Redesigning a minibinder against a fungal galectin

The surface this binder covers on galectin-1 from Coprinopsis cinerea consists of beta strands, adjoining loops and a stretch near the C-terminus. The binder is a helical protein of 74 residues.

Target sequence: MLYHLFVNNQIKLQDDFKAEAVATIRSSVFNSKGGTTVFNFLSAGENILLHISIRPGENAIVFNSRTKGGAWGPEERVPYAGKFKGPNPSITVLDHGDRFQILFDNATAIYYTKRIKENAAAIAYSAENSLFSSPVTVDIHGLLPPLPPA

Starting binder: SFEREFRRFVRRARARLREVARRYGISSSKAKRLARILKIFLEYKIRQGRKRGLNVERDPEAREFLRLIERVLQ

In silico complex, binder last:
């Protein structure tokens, strides 16, 4: 399923993003002068299951989770430098059930252990001066067919 | 159990890849993209099995699935 996600907007997913699914976010540009750029994977109840905050000014990409109205958990960080090689950056998120595997430009950056055990129903994109295009494309695939009934 | 879920994944993934390969061709870009994704998931589950002292890649259906992936990616 292919979506167009505009900056400071969100997309509602047709089917929940869950174990054995992949989301690939692709940009048509790389604005190397861009600032903090955020993607959130959200549950139907608006819990932030996976927060990806790309912070060039801190040389960090920050991962976290939060229930709606709740406090952020402890941050997990990787360096920003060298993660995107332009001109068409990509972010890939694989849902392994227990962890998200997150790739930048097709290289694994982190395995993020799930803190909120829910499926994602939406993806949000936020930035004041984005590193990426508006829209980015979001391609969700790899959902497996259900097994026949017993 | 981890083994039950692993076998379930293999059956579903193998059936899906066969369907895509039949519909679009074994050398199609759709089949190759799916095979690359499924290989990532398969390798992850094999590593998780090894952490549990299991060698789930020895399952005959898992070995057949890996061979199918290799054929598609050839």
């Amino acid at each position: 399923m292919l979506y167009h996600l505009f900056v400071n907007n969100q997309i509602k997913l047709q089917d929940d993003f869950k174990a054995e699914a992949v989301a690939t976010i692709r940009s048509s540009v790389f604005n190397s002068k861009g600032g903090t750029t955020v993607f959130n994977f959200l549950s139907a109840g608006e819990n932030i299951l996976l927060h990806i905050s790309i912070r060039p000014g801190e040389n960090a990409i920050v991962f976290n989770s939060r229930t709606k109205g709740g406090a952020w958990g402890p941050e997990e960080r990787v360096p920003y430098a060298g993660k995107f090689k332009g001109p068409n950056p990509s972010i890939t998120v694989l849902d392994h059930g227990d962890r998200f595997q997150i790739l930048f430009d097709n290289a694994t950056a982190i395995y993020y252990t799930k803190r909120i055990k829910e499926n994602a129903a939406a993806i949000a994109y936020s930035a004041e001066n984005s590193l990426f295009s508006s829209p980015v494309t979001v391609d969700i695939h790899g959902l497996l067919p259900p097994l026949p009934p017993a | 159990s981890f083994e039950r879920e692993f076998r379930r994944f293999v059956r579903r993934a193998r059936a899906r890849l066969r369907e895509v390969a039949r519909r679009y061709g074994i050398s199609s870009s759709k089949a190759k993209r799916l095979a690359r994704i499924l290989k990532i998931f398969l390798e992850y589950k094999i590593r998780q099995g090894r952490k549990r002292g299991l060698n789930v890649e020895r399952d005959p259906e898992a070995r057949e699935f890996l061979r199918l992936i290799e054929r598609v990616l050839q």

All structures and outcomes here come from computation, and none from experiment. Each trial makes one or more replacements in the incumbent, the best design so far. Residues belong to the binder unless marked as the target's.

1. Q: I40, on helix 2, rests against target L94. What does I40N do? A: The modelled interaction gets stronger, and this design becomes the incumbent. N40 keeps the contact with target L94 and also touches and hydrogen-bonds to target Q101. The likely gain is that an amide can pair with the glutamine, which isoleucine cannot do.

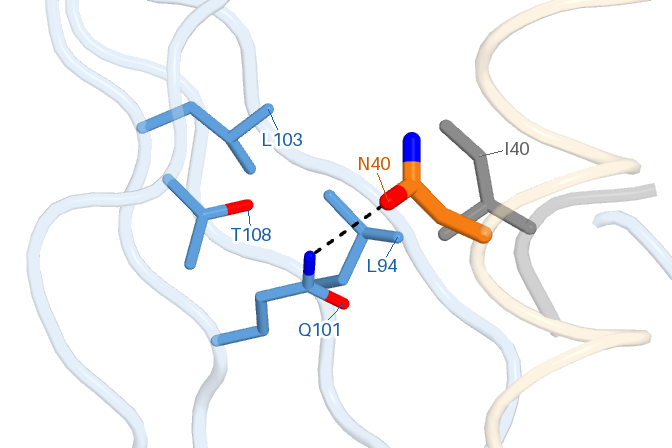
I40N, with the old side chain in gray, the new one in orange, and target L94, Q101, L103 and T108 in blue. Here and below, any dashes link polar atoms that lie close in one sampled model; only those that persist from model to model count as bonds in the text.

2. Q: A21, on helix 1, has no lasting contact with the target. Does A21V matter? A: The replacement is predicted to be neutral, so the incumbent stays. Valine does not engage the target either, which probably explains why its added bulk counts for little.

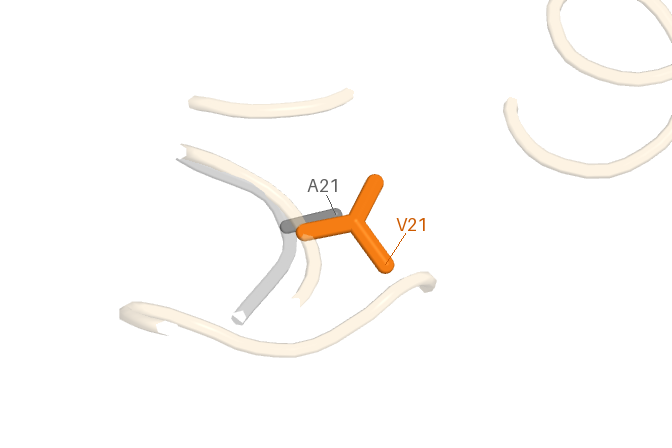
A21V, with no target residue near enough to show.

3. Q: Y44, on helix 2, lies against target H96, D98, R99 and Y111 and hydrogen-bonds to target D98 and R99. What follows from Y44F? A: It is predicted to impair binding and is dropped. The ring still meets target H96, R99 and Y111, but both hydrogen bonds and the contact with target D98 disappear. The hydroxyl appears to anchor the ring at this polar patch.

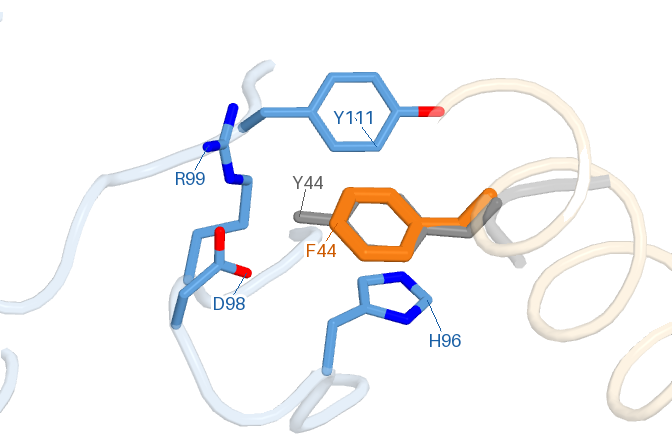
Y44F beside target H96, D98, R99 and Y111.

4. Q: R33, on helix 2, sits near another positive charge, target R26. How does R33W fare? A: It is predicted to improve binding and joins the incumbent. W33 lies against target V22 and H141. Relief of charge repulsion and new packing by the broad indole ring may both contribute.

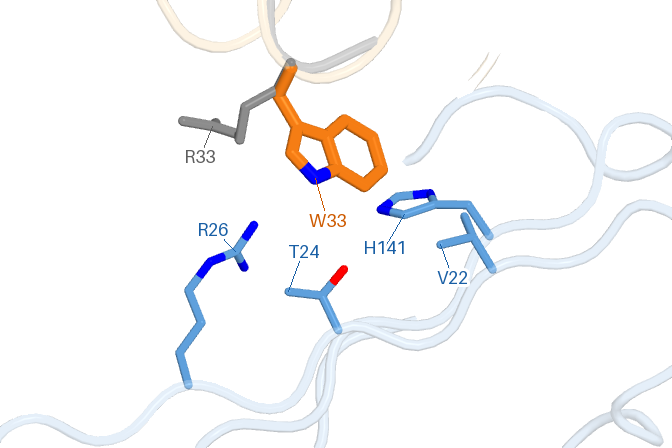
R33W beside target V22, T24, R26 and H141.

5. Q: I37, on helix 2, touches target V22. What happens with its isomer, in I37L? A: The modelled interaction gets weaker, and I37 stays. Leucine reaches target V22 and L143, but W33 trades target V22 for target L143, and N40 no longer packs against target Q101. The different branching may unsettle these neighbours, though the contacts alone do not establish the cause.

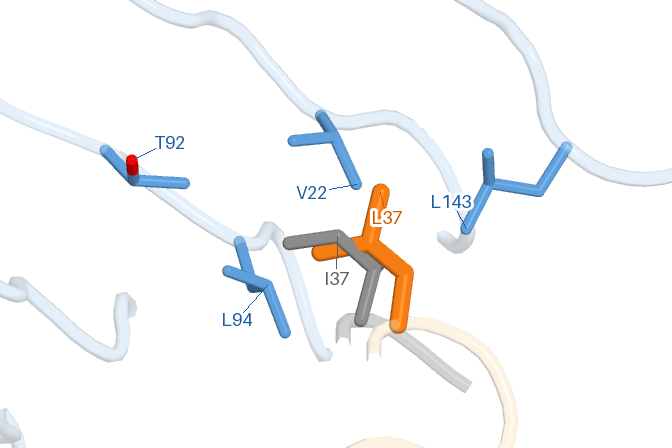
I37L among target V22, T92, L94 and L143.

6. Q: F9, on helix 1, only grazes target E20 and L143. What is the effect of F9H? A: The replacement is predicted to be strongly deleterious and is discarded. Histidine grazes the same residues. Elsewhere, despite some added contacts, K45 loses its salt bridge to target E20 and Y44 its hydrogen bond to target R99. The contacts at position 9 do not explain so large an effect; perhaps phenylalanine supports the packing of the binder's helices better than a smaller, more polar ring.

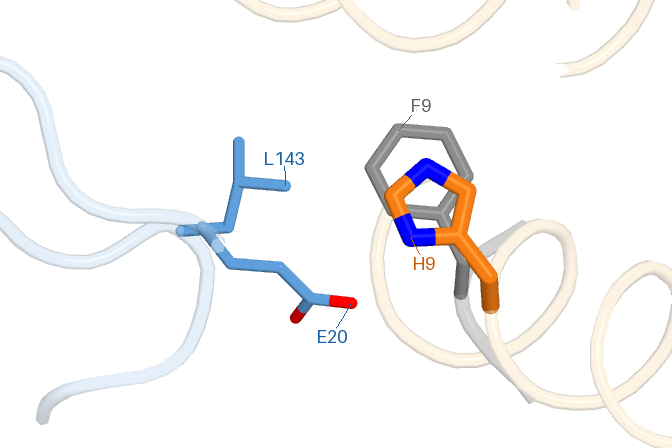
F9H near target E20 and L143.

7. Q: W33 lies against target V22 and H141. How does W33Y compare? A: It is predicted to impair binding slightly, so tryptophan remains. Tyrosine keeps target H141 and touches and hydrogen-bonds to target T24, but gives up target V22. The new polar contact seems not quite to repay the lost nonpolar packing.

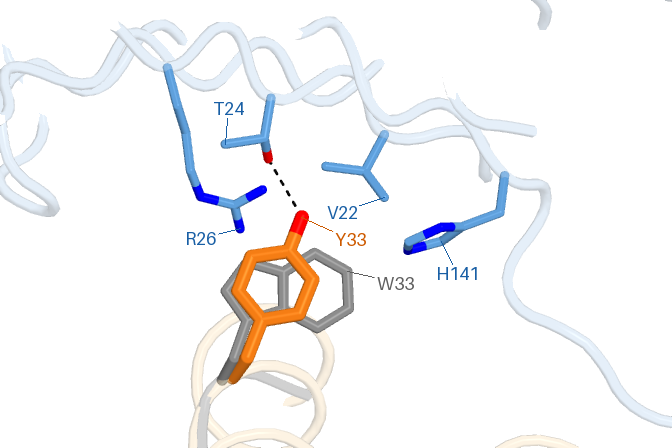
W33Y beside target V22, T24, R26 and H141.

8. Q: R23, on helix 1, makes no persistent target contact, and Q48, on helix 2, just brushes target D98. What comes of R23I+Q48M? A: The modelled interaction is essentially unchanged, and neither replacement is kept. I23 stays clear of the target, while M48 brushes the same aspartate. Both positions are probably too peripheral for added hydrophobicity to help.

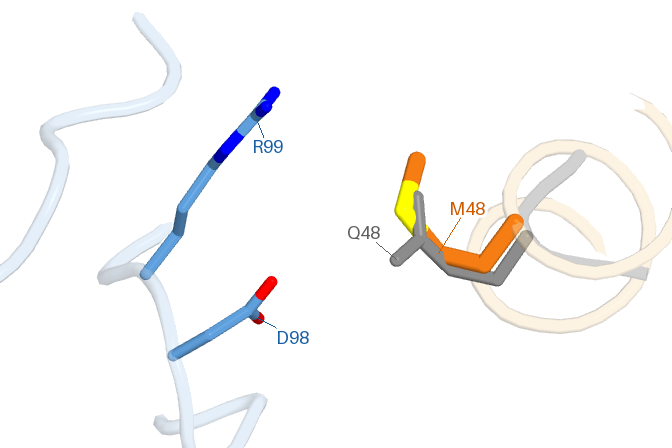
Q48M near target D98 and R99.

9. Q: R16, on helix 1, hydrogen-bonds to the backbone of target G142 and L143. What does R16G change? A: It is predicted to be neutral, and the incumbent stands. Glycine loses those bonds and makes only glancing contact with target P145, while the bond from Y44 to target R99 also goes. The arginine's bonds may bring little net benefit because water competes for the same groups.

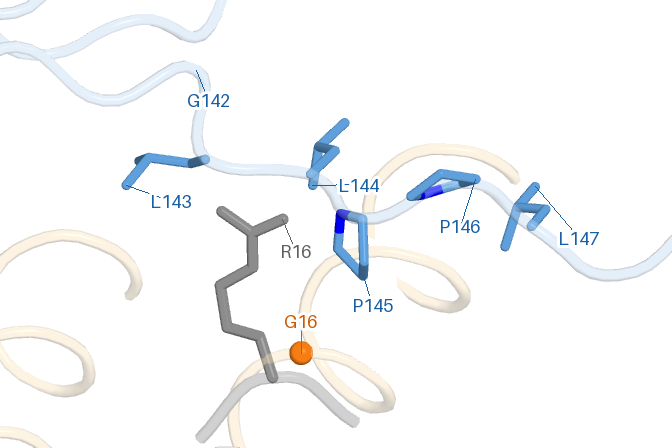
R16G alongside target residues G142 through L147.

10. Q: Starting again from R16 and its bonds to the backbone of target G142 and L143, what about R16Q? A: Predicted binding stays about level, and R16 is retained. Glutamine rests against target L143 without those bonds. Arginine, glycine and glutamine all fare alike, which suggests a tolerant position.

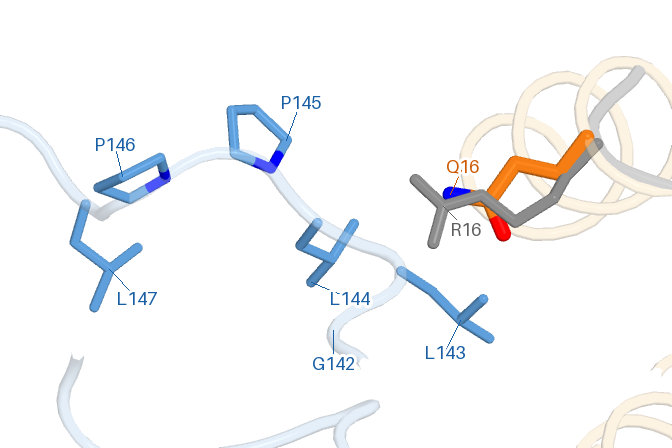
R16Q alongside target residues G142 through L147.

11. Q: W33 touches target V22 and H141, while F41, also on helix 2, sits against target E20, L94 and H96. What does W33Q+F41W do? A: The modelled interaction gets much weaker, and the pair is rejected. Q33 hydrogen-bonds to target R26 in place of the tryptophan's packing. W41 keeps the old partners and adds target A21, V22 and L143, but N40 loses target L94, and Y44 loses target Y111 and its bond to target R99. Lost packing at 33, crowding by the larger ring at 41, or both could be responsible.

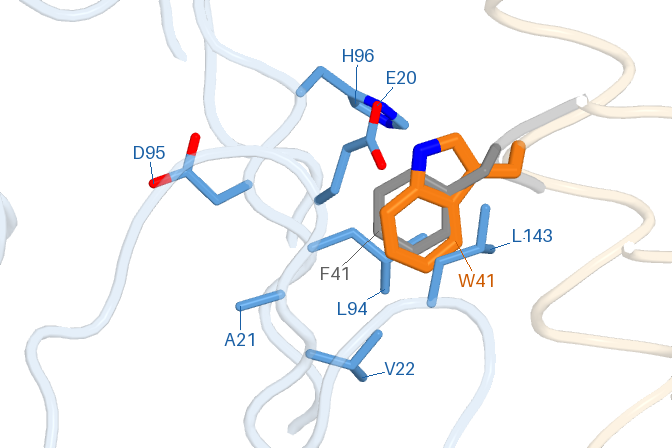
F41W among target E20, A21, V22, L94, D95, H96 and L143.

12. Q: I37 contacts target V22. How does the design respond to I37Y? A: The replacement is predicted to be neutral and is not adopted. Tyrosine spreads over target V22, T92, L94 and L143. Meanwhile W33 loses target V22, N40 stops packing against target Q101, and the salt bridge from K45 to target E20 breaks. Gains and losses may cancel, with tyrosine's wider reach offsetting a disturbance that leucine could not.

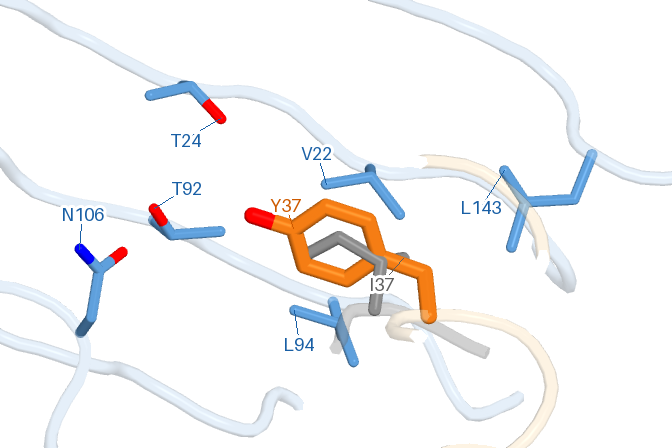
I37Y among target V22, T24, T92, L94, N106 and L143.

13. Q: Neither R36 nor E43, both on helix 2, holds a stable contact with the target. What results from R36F+E43N? A: The pair is predicted to be slightly beneficial, and both enter the incumbent. F36 settles against target L103 and N106, N43 remains out of contact, and N40 loses its packing against target Q101 while keeping the hydrogen bond. The ring's new contacts are a plausible cause, but neither replacement is tested alone.

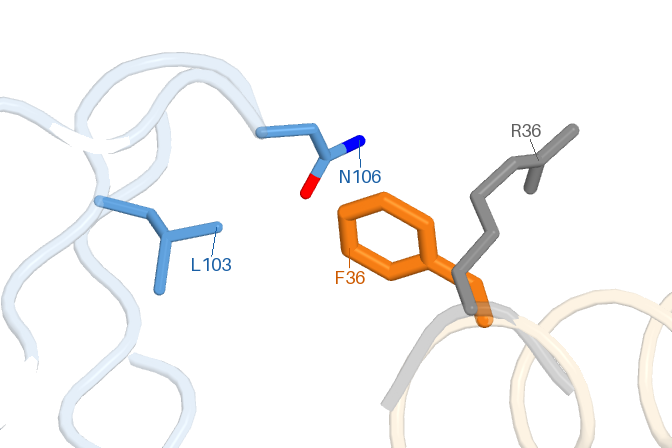
R36F beside target L103 and N106.

14. Q: A21 is away from the interface, and L38, on helix 2, touches target L143. What is the effect of A21V+L38I? A: The modelled interaction holds steady, leaving the incumbent in place. V21 again finds no partner, and I38 keeps target L143. Either aliphatic side chain seems able to supply this contact.

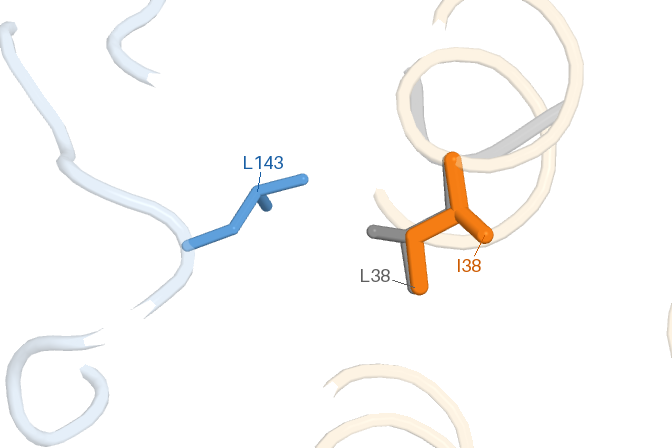
L38I next to target L143.

15. Q: F2, at the start of helix 1, has no regular target partner. Does F2Y make a difference? A: No appreciable change in binding is predicted, and F2 stays. Tyrosine has no partner either, its hydroxyl apparently too far from the target to be useful.

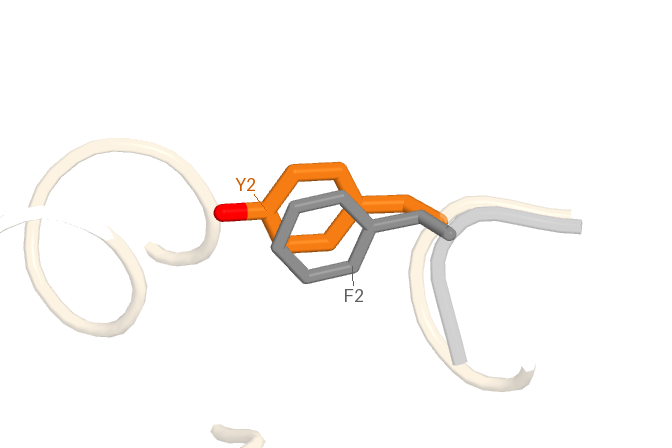
F2Y, with no target residue within drawing distance.

16. Q: L38 rests on target L143, and E61, on helix 3, has no sustained target contact. How does L38I+E61R turn out? A: The pair is predicted to be neutral and is not carried forward. I38 again touches target L143, and R61 stays off the target, so the charge reversal probably falls outside the interface.

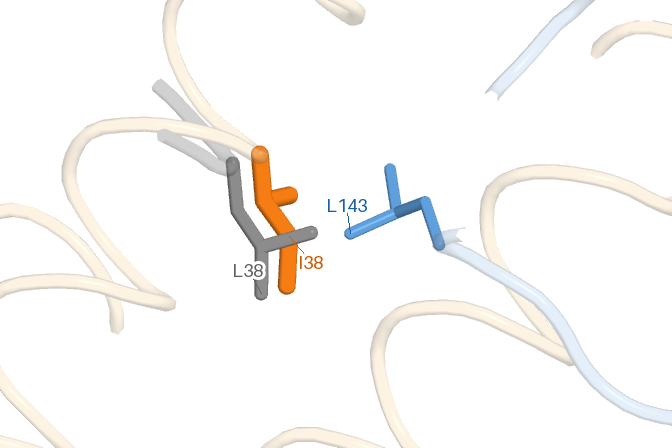
L38I beside target L143.

The best design overall carries R33W+R36F+I40N+E43N. Its predicted binding is far better than that of the starting design, and its interface is modelled with confidence.

Final binder: SFEREFRRFVRRARARLREVARRYGISSSKAKWLAFILKNFLNYKIRQGRKRGLNVERDPEAREFLRLIERVLQ

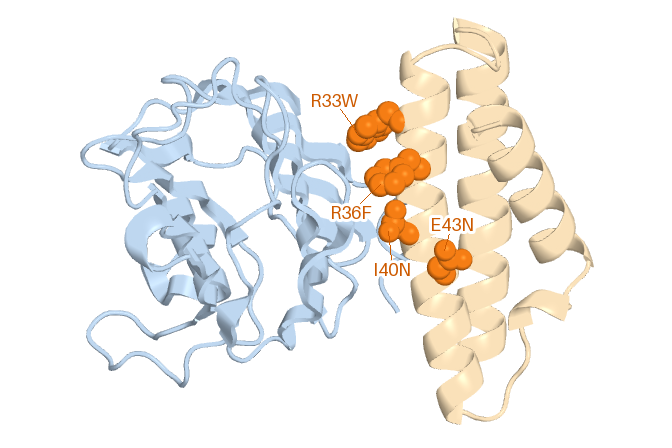
The whole final complex, with the target in pale blue, the binder in pale orange and the side chains that differ from the start as orange spheres.

The predictions favor a binder whose helix 2 covers the target's strands with nonpolar side chains and places polar groups where they find partners. At position 33 they prefer a large aromatic against target V22 and H141, with tryptophan slightly ahead of tyrosine. At 40 they favor a small amide that bonds to target Q101, and at 44 a tyrosine whose hydroxyl reaches target D98 and R99. I37 and F41 cover the central patch around target V22, L94 and L143, and position 38 appears to accept leucine or isoleucine. F36, against target L103 and N106, brings a small predicted gain when paired with N43.

Helix 1 meets the target's C-terminal stretch through F9, R12 and R16. There the predictions favor keeping phenylalanine at 9, despite its light contact, while position 16 is forgiving. They argue against a positive charge near target R26, histidine at 9, leucine at 37, removal of the hydroxyl at 44, and glutamine at 33 combined with tryptophan at 41. Extra contacts at one position offer little predicted benefit when neighbouring side chains lose theirs.